Researcher: The target is ribonuclease VapC from Gammaproteobacteria: MTGFMLDTDISSYIIRRRPAALAEKFQKHADSLCVSVMTAAELRFGAEKAGRPQLVELVEGFLERLAILDWTDGVCAHYARIRSALEQAGKPIGNMDLLIAAHAVSQRMTLVTNNLRHFAHVPGLKSEVWS

The starting nanobody, numbered sequentially rather than by an antibody scheme, is: QVQLVESGGGLVQAGGSLRLSCAASGRTFSISLMAWFRQAPGKEREFVAAVYLRGSTHYADSVKGRFTISRDNAKNTVFLQMNSLKPEDTAVYYCAAGNSLFTDDFEAVAYYWGQGTQVTVSS

Modeller: All structures and outcomes here are computed predictions, not laboratory measurements.

Researcher: What does S32G/V109A do for the binder?

Modeller: It gives a predicted gain and becomes the incumbent. Both smaller residues draw back, G32 from target R65 and A109 from target Q27. Binder R27 gains a salt bridge to target D31, and binder D104 switches its bridge from target R65 to R18. Trimming may let the loops resettle.

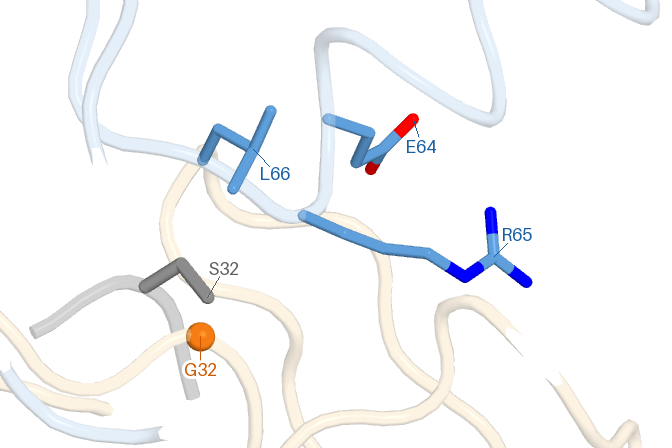
S32G beside target E64, R65 and L66, with the old side chain gray, the new orange and target residues blue. Here and below, any dashes link polar atoms that lie close in one sampled model; the text follows the consensus of the predictions, so the two can differ.

Researcher: And D104T, in CDR3?

Modeller: Computed binding goes down. Neutral threonine loses the salt bridge to target R18 and finds no lasting partner, so the negative charge probably matters.

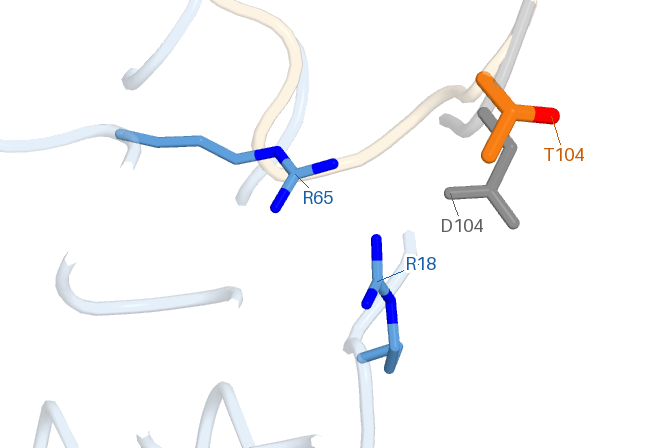
D104T with target R18 and R65.

Researcher: How does I31L/A109V fare?

Modeller: It is inferior by the score. Positions 31 and 109 still only graze target D31 and Q27, respectively. New hydrogen bonds form elsewhere, but binder D104 loses its bridge to target R18, which may contribute.

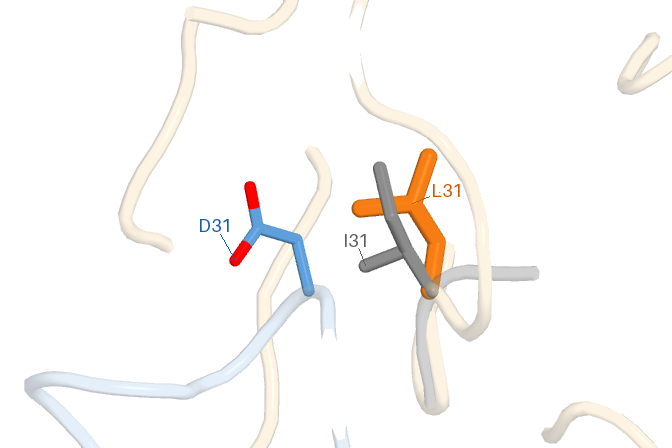
I31L beside target D31.

Researcher: What about F29Y/N99R?

Modeller: A large predicted loss, with no reliable placement of the binder. In the incumbent, F29 lies against target S32, L69 and M109, and N99 against target A30. An added hydroxyl or a long charged side chain may fit poorly there.

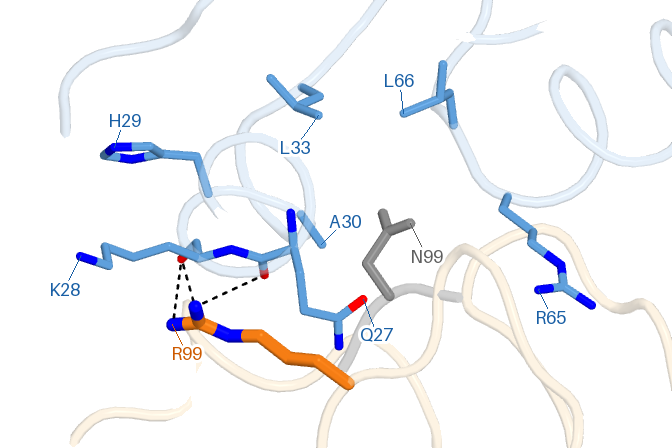
N99R among target Q27, A30, L33 and R65.

Researcher: What comes of L53F/A109H?

Modeller: The score is essentially level, so the incumbent stays. Phenylalanine covers target L66 and A67 as leucine does, while histidine gives up a marginal contact with target Q27. The extra bulk appears to add little.

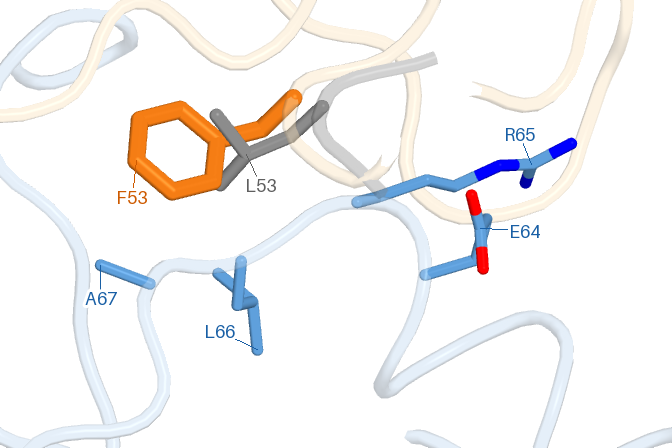
L53F near target L66 and A67.

Researcher: And R54F/F102D?

Modeller: Computed binding goes down sharply, leaving no trustworthy pose. The incumbent's R54 rests against target E64 and I68, and its F102 occupies a largely nonpolar patch including target I14, L22, A23 and F26. Burying aspartate there is probably costly, though this step cannot separate the mutations.

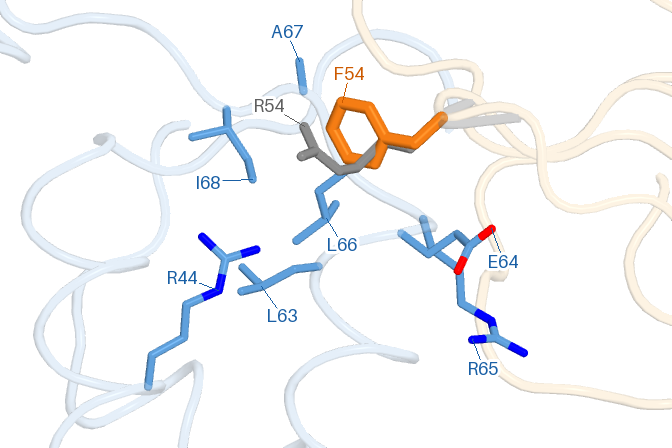
R54F laid onto the earlier design's pose, near target R44, E64 and I68.

Researcher: What happens with G32D/F102Q?

Modeller: It is far inferior by the score, and its placement is uncertain. Glutamine would bring a polar amide to that same patch, while aspartate adds bulk and charge where glycine just brushes target R65. Either could be responsible.

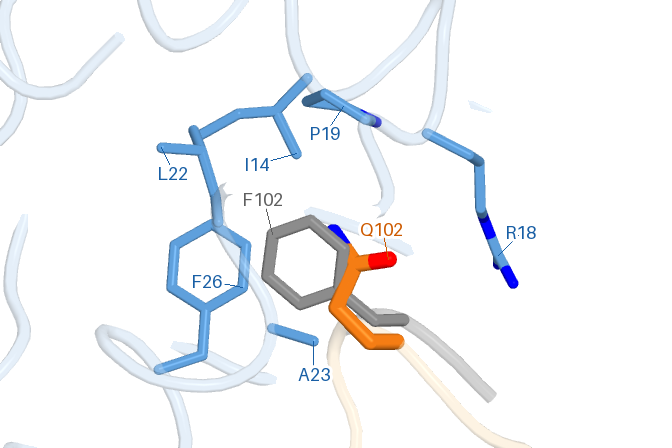
F102Q with target I14, L22, A23 and F26.

Researcher: How about F29L/S30G/N99S?

Modeller: Computed binding goes up, making this the incumbent. In CDR1, L29 leaves target L69 but reaches M1, L33 and C34, and forms a backbone hydrogen bond with target D31. Binder G30 only skims the surface. In CDR3, S99 trades target A30 for Q27, bonding through its own backbone. Smaller residues may seat the loops better, but no single mutation can take the credit.

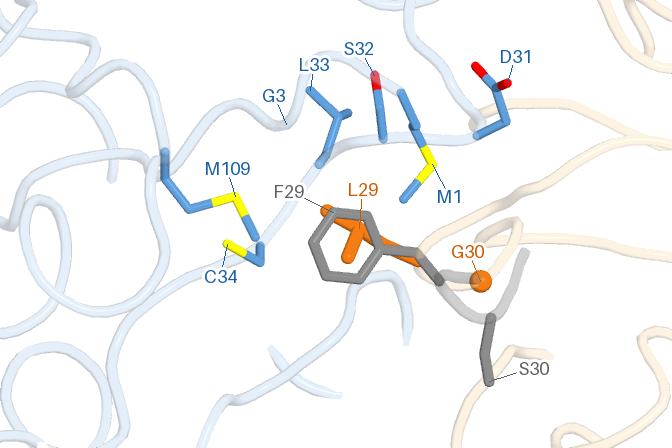
F29L/S30G beside target D31, S32, L33, C34 and M109.

Researcher: What does F102L do alone?

Modeller: It is superior by the score and is carried forward. Leucine loses target I14 but keeps R18, P19, L22, A23 and F26, while binder Y112 gains a hydrogen bond to the backbone of target Q27. The patch seems to suit a hydrophobic side chain without requiring a ring.

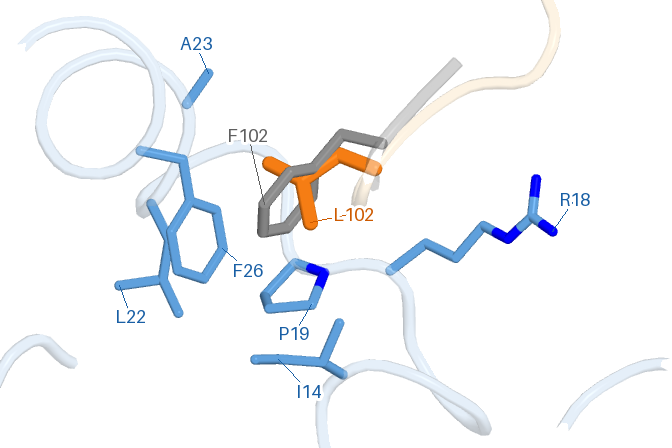
F102L among target I14, R18, P19, L22, A23 and F26.

Researcher: And L29F/G30S/S99N, restoring those starting residues?

Modeller: The predicted loss is large. F29 regains target L69, but N99 shifts from target F26 and Q27 back to A30, and binder A109 and Y112 also lose their hydrogen bonds to Q27. Binder D104 loses a bridge to target R65 too. A loosened CDR3 is a plausible cause.

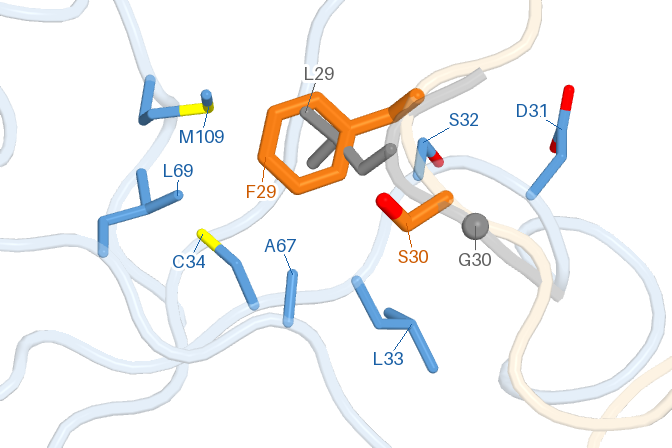
L29F/G30S near target D31, S32, L69 and M109.

Researcher: What follows from I31T/R54K/Y112H?

Modeller: A predicted loss. T31 and K54 preserve their predecessors' contacts, whereas H112 lets go of target Q27, and binder S99 and A109 lose their bonds to it. That suggests position 112, without isolating it.

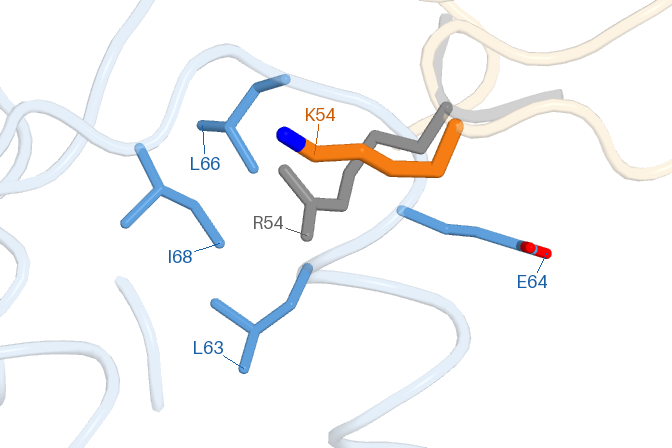
R54K with target L63, E64, L66 and I68.

Researcher: And I31V?

Modeller: This step brings a predicted gain and becomes the incumbent. Valine, one carbon smaller and still beta-branched, keeps the contact with target D31. Binder R54 gains a hydrogen bond to the backbone of target L63, and binder S56 bonds to target E64. The local contact explains little, but the trim may help CDR2 settle.

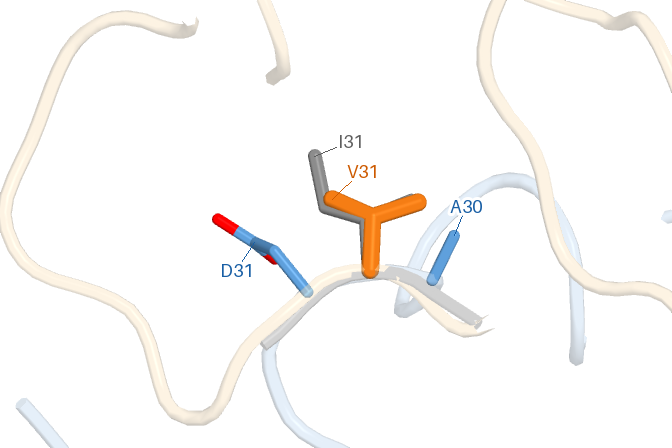
I31V beside target A30 and D31.

Researcher: What about S56K, in CDR2?

Modeller: Computed binding is about unchanged, so serine stays. Lysine keeps the contact with target E64 without forming a salt bridge. The hydrogen bond uses the binder's backbone, which may explain the tolerance.

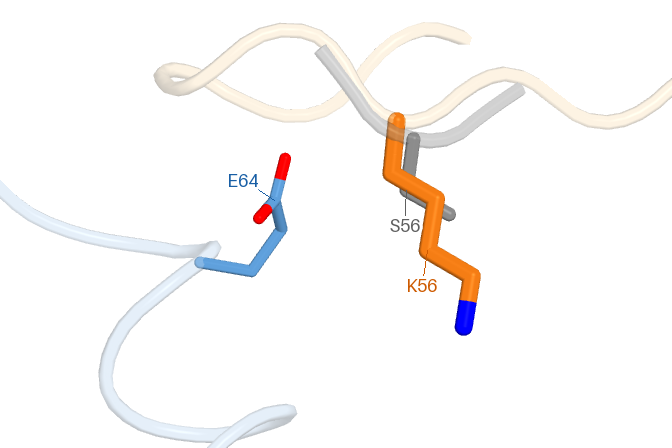
S56K beside target E64.

Researcher: How does Y52H/Y112L compare?

Modeller: It is far inferior by the score. H52 still bonds to target R65 but no longer covers E64, and L112, lacking tyrosine's hydroxyl, loses the bond to target Q27. Binder D104's bridge to target R65 also goes. Either tyrosine, or both, may be important.

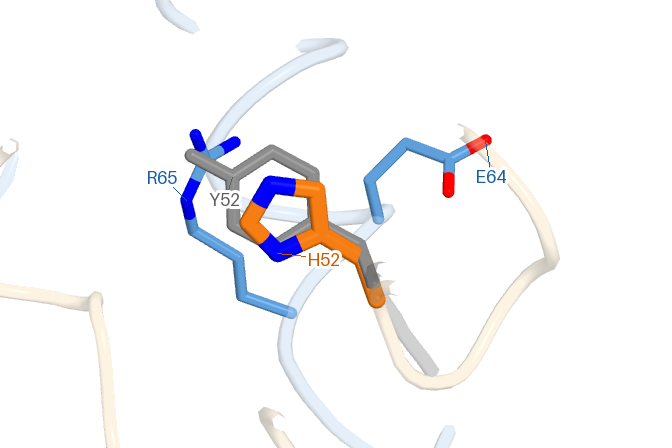
Y52H with target E64 and R65.

Researcher: And Y52F/L102I/Y111P?

Modeller: Computed binding goes down. F52 has no hydroxyl to bond with target R65, and I102 loses target L22 despite gaining a backbone bond to R18. P111 still touches target Q27, but binder S99 and A109 lose their bonds there, perhaps because proline reshapes the loop. The individual effects remain unresolved.

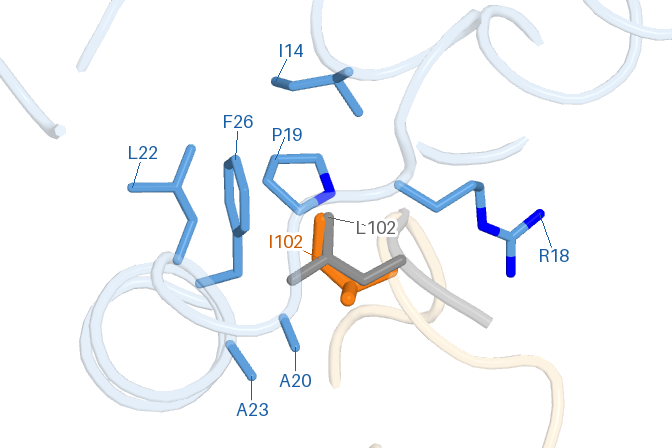
L102I among target R18, P19, L22, A23 and F26.

Researcher: Which design is best overall?

Modeller: The one carrying F29L/S30G/I31V/S32G/N99S/F102L/V109A, far superior to the start by the score and with a confidently predicted interface: QVQLVESGGGLVQAGGSLRLSCAASGRTLGVGLMAWFRQAPGKEREFVAAVYLRGSTHYADSVKGRFTISRDNAKNTVFLQMNSLKPEDTAVYYCAAGSSLLTDDFEAAAYYWGQGTQVTVSS

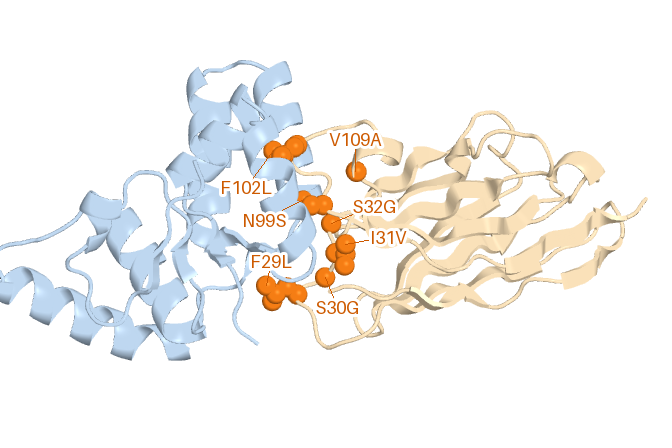
The final complex, with the target pale blue, the binder pale orange and side chains that differ from the start as orange spheres.

Researcher: What does this target want from a binder?

Modeller: The predictions favor a hydrophobic CDR3 tip, with L101 against target F26, F62 and L66, and L102 against target L22, A23 and F26. Beside it, they favor acidic D104 pairing with target R18 and R65, and S99, A109 and Y112 hydrogen-bonding to target Q27. In CDR2, Y52 offers a ring and hydroxyl to target E64 and R65, while the neighboring binder backbone bonds to E64. In CDR1, leucine at 29 followed by small residues appears to suit the target loop around D31.

The changes to avoid are removing the binder's charge at 104 and, less certainly because they come only in combinations, polar residues at 102, larger residues at 99, and replacing the tyrosines at 52 and 112.